Engineer: The target is an ASCH domain protein: MQTIGFHPDYLEPVRAGTKVTTVRYREDMVVGPAELVFDTQPTIALTGEVTGVRRTRLDELTDADARADGFADRDALIERLRTVHYPDLPDDADVTVVYFRADGPA

The starting minibinder is: GPSPLSPEDLRRLRFVRLHLYYGESSGTSSPEDIAEAQRLYRELLRKYEDDPDAIREIYRAMSGV

A model of the two together, with the target as the first chain:
């Protein structure tokens, strides 16, 4: 079963259902069961499922994509991506939008 | 198996996680440490750019959004 790792900041939005996607770069995911693992101290794991995978370009992400990811708009999403996760990510980078459902504690 | 990163670079990655991944958003790291973590992160990504296993390990340490 695949594992999706998350920054601690994303635990509450995922639990609340306001974050239902994650954007990945150079990371492969497939539709099917997944463990959602949050880098809290100690770690928290939720059972879940990858429900869809959409390959696109960073410059093709929309405000709707950002809101599904738990961000107010596209600019906020891209700023977070480039600040913490993927510095200097090119505008034309191939990224993956991973759609998921979080169920409950593993 | 052992990490594709050298022991020195693993220490650098731990510094990046401490100050950029955790410390920036939690407010527990100085601006100087955050800036150094950003510099080191870019250095690691550049150093290992042709090693897919190393890049995967580095990005996994910094989890996506």
């Amino acid at each position: 079963m695949q594992t999706i790792g998350f920054h601690p900041d994303y635990l509450e939005p995922v639990r609340a259902g306001t974050k239902v996607t994650t954007v990945r770069y150079r990371e492969d995911m497939v539709v099917g069961p997944a463990e959602l693992v949050f880098d809290t101290q100690p770690t928290i794991a939720l059972t879940g499922e990858v429900t869809g995978v959409r390959r696109t370009r960073l410059d093709e992400l929309t405000d709707a994509d950002a809101r599904a990811d738990g961000f107010a708009d596209r600019d906020a999403l891209i700023e977070r991506l480039r600040t913490v996760h993927y510095p200097d990510l090119p505008d034309d980078a191939d990224v993956t939008v991973v759609y998921f459902r979080a169920d409950g504690p593993a | 198996g052992p990490s594709p990163l050298s022991p020195e670079d693993l220490r650098r990655l731990r510094f990046v996680r401490l100050h950029l991944y955790y410390g920036e958003s939690s407010g527990t790291s100085s601006p100087e440490d955050i800036a150094e973590a950003q510099r080191l992160y870019r250095e690691l990504l550049r150093k290992y750019e042709d090693d897919p296993d190393a890049i995967r390990e580095i990005y996994r340490a910094m989890s996506g959004v």

Analyst: All structures and binding changes here come from a model's predictions, not from measurements.

Engineer: What happens in the first round, with G1N and V65S?

Analyst: Binder Gly1 has no stable contact, while Val65 rests against target Phe71, Leu81 and His85 and hydrogen-bonds through its backbone to Thr22 and Val23. Computed binding goes up, making this the template, the design that later swaps build on. Asn1 stays free, and Ser65 bonds to target Lys19, Val23 and Asp69. Binder residues 25, 63 and 64 gain hydrogen bonds too, so serine may seat the tail better.

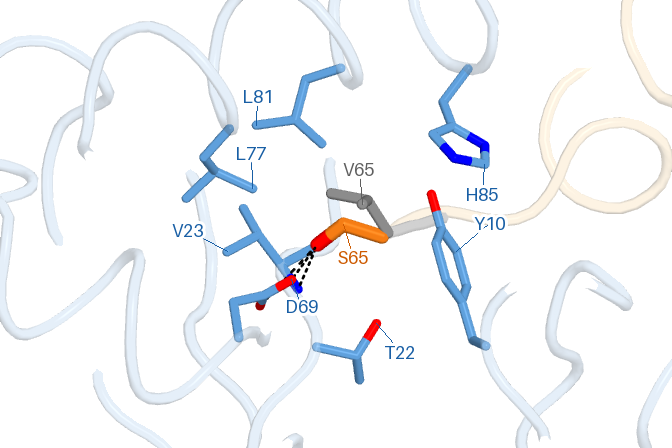
V65S near target Val23 and Asp69, with the old side chain gray, the new one orange and target residues blue. Dashes in these pictures mark polar contacts in a single prediction; some don't hold up in repeat predictions, and the text doesn't count them.

Engineer: And Y41L with S65P?

Analyst: Binder Tyr41 lies against target His85 and Pro87 and bonds to the His85 backbone; Ser65 holds the bonds just described. Computed binding drops sharply. No reliable placement emerges, so contacts cannot explain why.

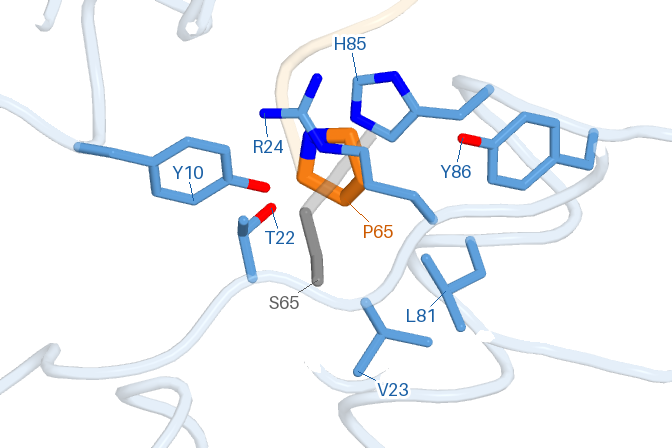
S65P beside target Thr22, Val23 and His85.

Engineer: What about L20W and G64L?

Analyst: Binder Leu20 grazes target Thr83 and Val84, and the Gly64 backbone bonds to target His85. The pair is predicted to be very harmful. The model cannot place this binder with confidence. Either larger side chain might crowd the interface.

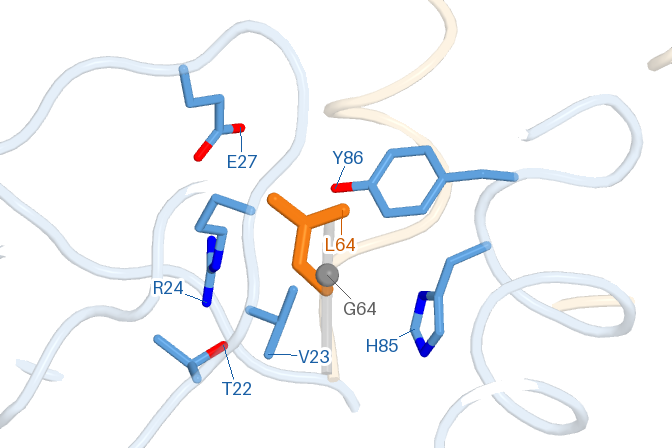
G64L near target Arg24, His85 and Tyr86.

Engineer: How do E24P, S25A and G64P fare?

Analyst: Binder Glu24 brushes target Thr83 and Val84, Ser25 bonds to target Asp9 and Arg80, and Gly64 to target His85. Computed binding goes far down. Pro24 makes no lasting contact, and Ala25 loses serine's bonds. Pro64 meets target Arg24, His85 and Tyr86, but the tail's bonds to Val23 and Tyr86 vanish. Proline may distort both the first helix and the tail.

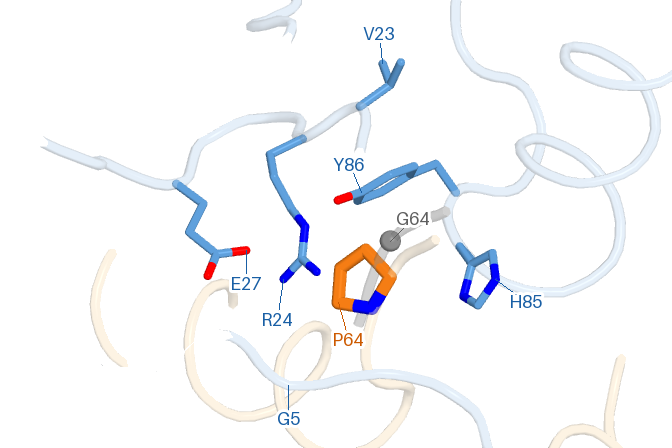
G64P among target Arg24, His85 and Tyr86.

Engineer: Suppose the swaps are R56F and R60I.

Analyst: Binder Arg56 has no regular partner, and Arg60 only skims target Glu27. These are predicted to be strongly harmful. Both new side chains lean on that glutamate, while binder residues 41, 42 and 45 lose packing around target His85 and Pro87. Greasy groups probably make poor neighbors for a carboxylate.

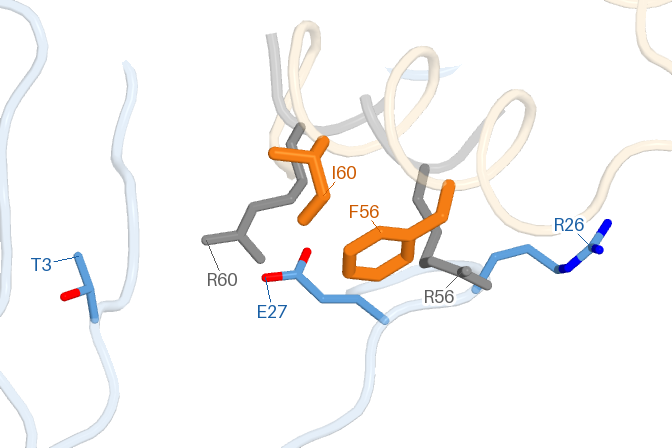
R56F and R60I near target Arg26 and Glu27.

Engineer: What do S63R and S65P do together?

Analyst: The backbone of binder Ser63 bonds to target Tyr86, and Ser65 to target Lys19, Val23 and Asp69. The combination is predicted to be harmless, with no real gain, so the template stays. Arg63 forms a salt bridge with target Asp39, and Pro65 nestles among target Val23, Phe71, Leu77, Leu81 and His85. These gains may offset the lost serine bonds and lost contacts at binder Ser25 and Arg42.

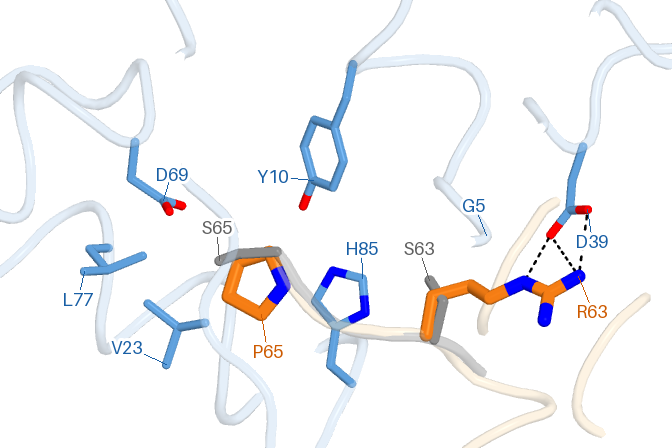
S63R and S65P with target Val23, Asp39 and Leu77.

Engineer: And a round with Y41R, I55L and S65A?

Analyst: Binder Tyr41 sits on target His85 and Pro87, Ile55 hardly reaches target Arg26, and Ser65 ties down the tail. Computed binding falls steeply. There is no dependable bound structure, and no single swap can be blamed.

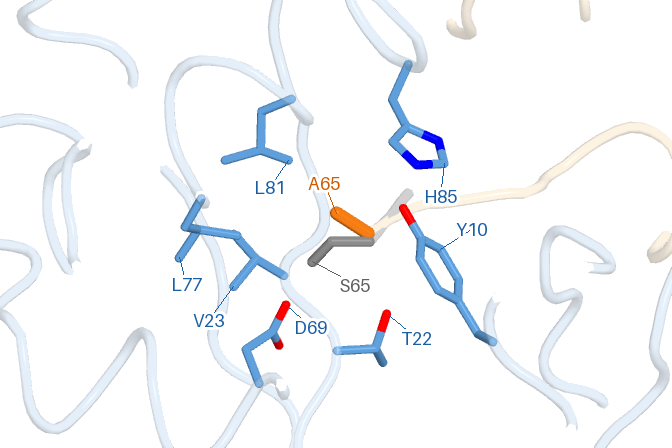
S65A near target Val23, Asp69 and Leu81.

Engineer: What comes of R56K and S63D?

Analyst: Binder Arg56 is unpaired, and Ser63 has its backbone bond to target Tyr86. The prediction is that they are very harmful. Lys56 and Asp63 form salt bridges with target Asp28 and Arg24, respectively. However, Asp63 also approaches target Asp39, and binder Tyr41 lets go of target His85. Repulsion and that lost grip may outweigh the new bridges.

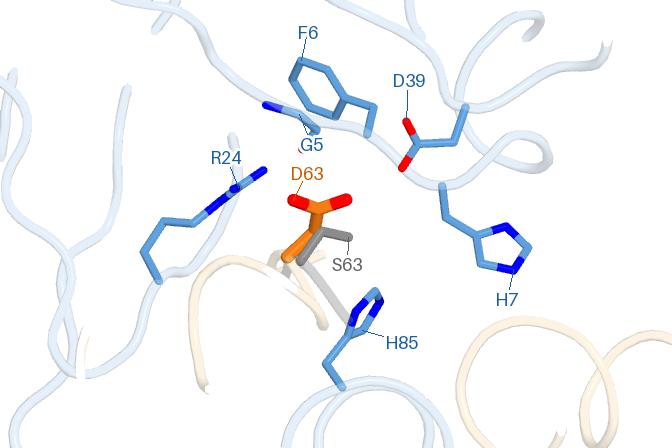
S63D with target Arg24, Asp39 and His85.

Engineer: How about R12T and E24L?

Analyst: Binder Arg12 makes no steady contact, and Glu24 lightly touches target Thr83 and Val84. Computed binding rises, and both swaps enter the template. Thr12 stays free and Leu24 touches just as lightly, so contacts do not explain the gain. Leucine might suit that partly nonpolar patch better than a charge does.

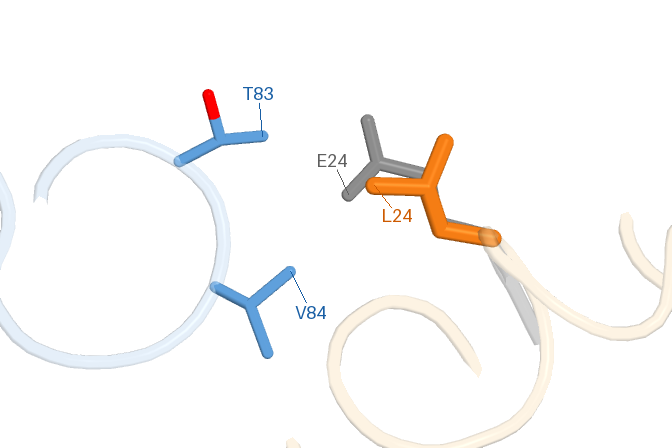
E24L beside target Thr83 and Val84.

Engineer: What is the effect of Y41N and R42P?

Analyst: Binder Tyr41 holds target His85 and Pro87, while Arg42 lies against target Pro87 and forms a salt bridge with Asp88. Computed binding goes down a long way. Asn41 scarcely reaches target Pro87, Pro42 has no partner, and binder Leu45 loses its packing. A shorter side chain beside a helix-breaking proline probably loosens the second helix.

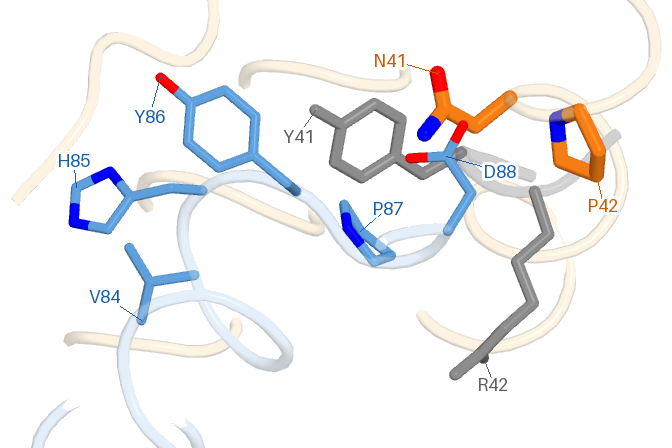
Y41N and R42P near target His85, Pro87 and Asp88.

Engineer: And P4L, L18E and S26N?

Analyst: None of binder Pro4, Leu18 and Ser26 consistently touches the target. The trio is predicted to be helpful and joins the template. The new residues make no steady contact either, leaving the gain unexplained.

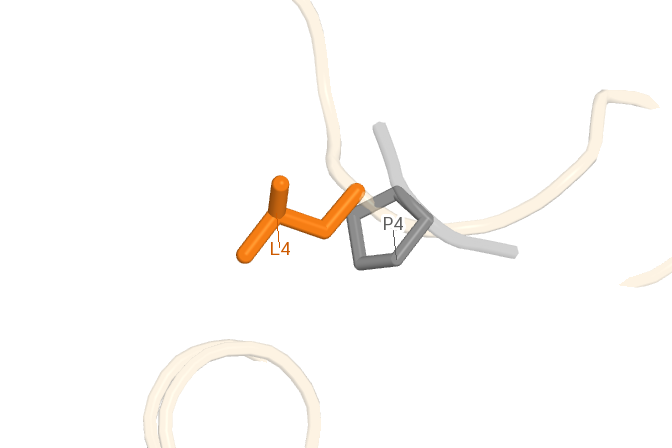
P4L, with no target residue close enough to draw.

Engineer: Where do R17Q and L45K lead?

Analyst: Binder Arg17 has a salt bridge to target Asp39, and Leu45 rests on target Pro87. Computed binding falls sharply. Neutral Gln17 loses the bridge, and Lys45 trades packing for a bond to the Pro87 backbone. Binder Tyr22 and Tyr41 also lose their hydrogen bonds, suggesting that both helices are disturbed.

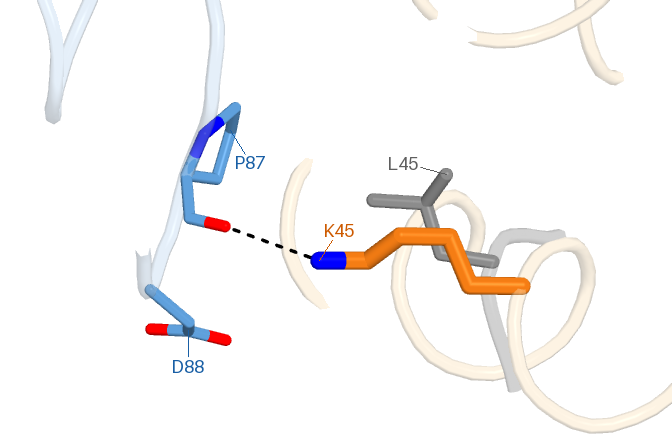
L45K beside target Pro87 and Asp88.

Engineer: What if L45K comes with Y22F instead?

Analyst: Binder Leu45 covers target Pro87, while Tyr22 touches target Pro8 and Asp39 and bonds to the latter's backbone. This pair is also predicted to be very harmful. Phe22 keeps the packing but lacks the bonding hydroxyl. Lys45 again bonds to the target backbone, and binder Tyr41 again releases target His85. That repetition casts suspicion on lysine without isolating it.

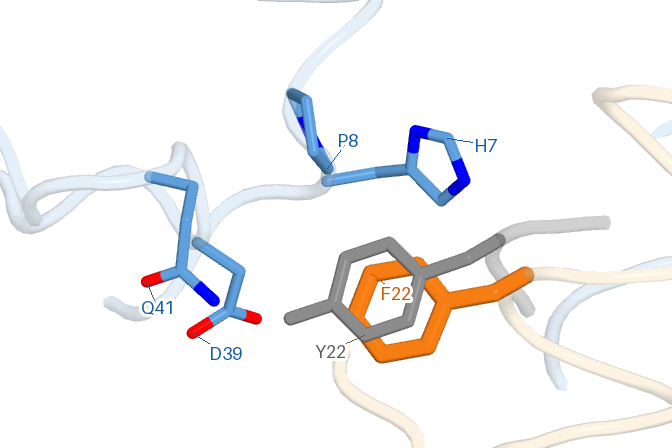
Y22F near target Pro8 and Asp39.

Engineer: How do Y21F, R42F and S65F turn out?

Analyst: Binder Tyr21 packs against and bonds to target His7 and Asp39, Arg42 pairs with target Asp88, and Ser65 bonds to target Lys19, Val23 and Asp69. Computed binding drops heavily. Phe21 loses the hydroxyl's bonds, Phe42 loses the salt bridge, and Phe65 merely skirts target Ile4, Gly5 and Arg24. Packing apparently cannot replace these polar links together.

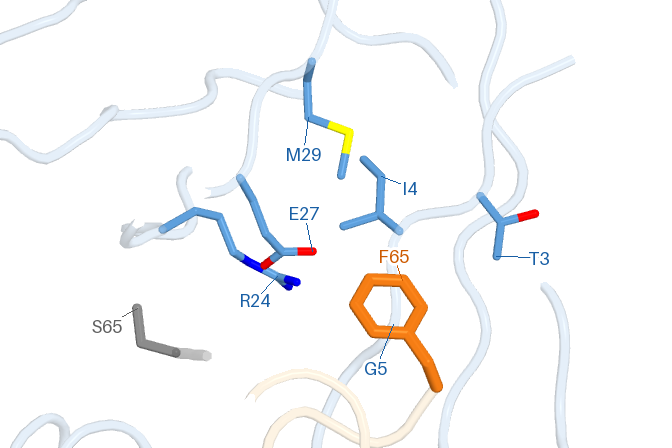
S65F near target Ile4, Gly5 and Arg24, with the old binder laid onto the new pose.

Engineer: And R60K with S65D?

Analyst: Binder Arg60 grazes target Glu27, and Ser65's partners include target Asp69. Computed binding goes down, though less steeply than in the previous round. Lys60 is free. Asp65 gains a salt bridge to target Lys19 but sits near the negative Asp69, and binder residues 63 and 64 lose their bonds to target His85. Repulsion may shift the tail.

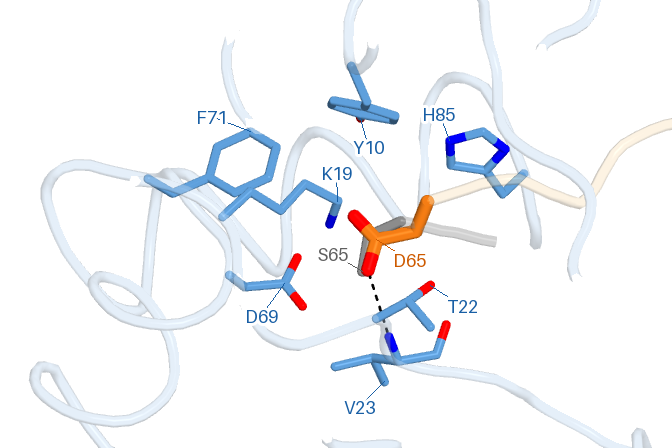
S65D with target Lys19, Val23 and Asp69.

Engineer: What about Y21H, Y22R and S65V?

Analyst: The two binder tyrosines cover target His7, Pro8 and Asp39, and Ser65 secures the tail. The set is predicted to be highly harmful. His21 keeps a bond to target Asp39 but none to His7, Arg22 engages target Asp39 and Gln41, and Val65 lies against target Tyr10 and His85 without serine's bonds. The new contacts seemingly fail to repay those lost.

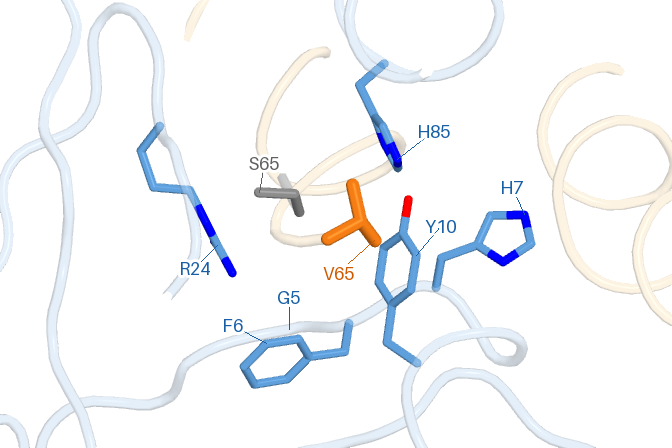
S65V near target Tyr10 and His85, with the old binder laid onto the new pose.

Engineer: What happens with Y22H and M62E?

Analyst: Binder Tyr22 bonds to the backbone of target Asp39, and Met62 uses its own backbone to bond to target His85. Computed binding goes down greatly. His22 touches target Asp39 and Gln41 without that hydrogen bond, Glu62 makes only glancing contacts, and binder Tyr21 loses its bonds. Either swap could be displacing the first helix.

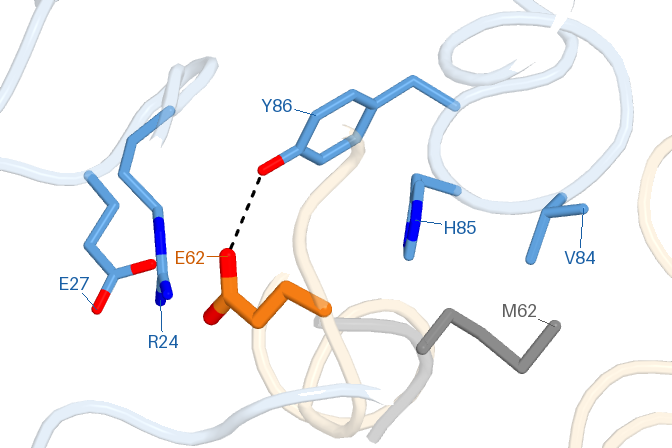
M62E near target Arg24, Glu27 and His85.

Engineer: Which design is best overall?

Analyst: It is the template carrying G1N, P4L, R12T, L18E, E24L, S26N and V65S. Its computed binding is far above the starting design's, and its interface is predicted with confidence. The sequence is: NPSLLSPEDLRTLRFVREHLYYGLSNGTSSPEDIAEAQRLYRELLRKYEDDPDAIREIYRAMSGS

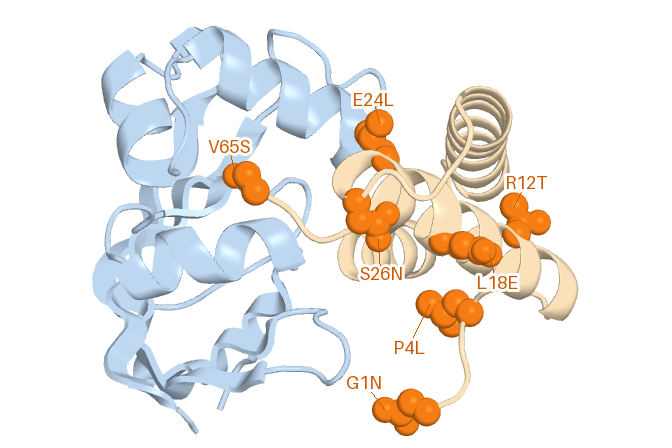
The final complex, with the target pale blue, the binder pale orange and side chains that differ from the start as orange spheres.

Engineer: So what does this target want from a binder?

Analyst: The predictions favor three anchors, although swaps always come in groups, so individual roles are inferred. On the binder's first helix, they favor a positive Arg17 and hydroxyl-bearing Tyr21 and Tyr22 around target His7, Pro8 and Asp39, plus a small polar Ser25 for target Asp9 and Arg80. On the second, they favor aromatic Tyr41, positive Arg42 and nonpolar Leu45 along target His85, Pro87 and Asp88.

At the binder's far end, Tyr59 lies against target Tyr25, Arg26 and Tyr86, and the backbone of residues 62 to 64 bonds to target His85. Glycine seems to suit binder position 64 and serine position 65, where proline is tolerated alongside Arg63.

The predictions argue against acidic tail residues near target Asp39 or Asp69, greasy groups against target Glu27, prolines in the contacting helices, and replacing binder Tyr21, Tyr22 or Tyr41. They favor keeping the anchors while varying peripheral positions, since a new contact can cost established ones elsewhere.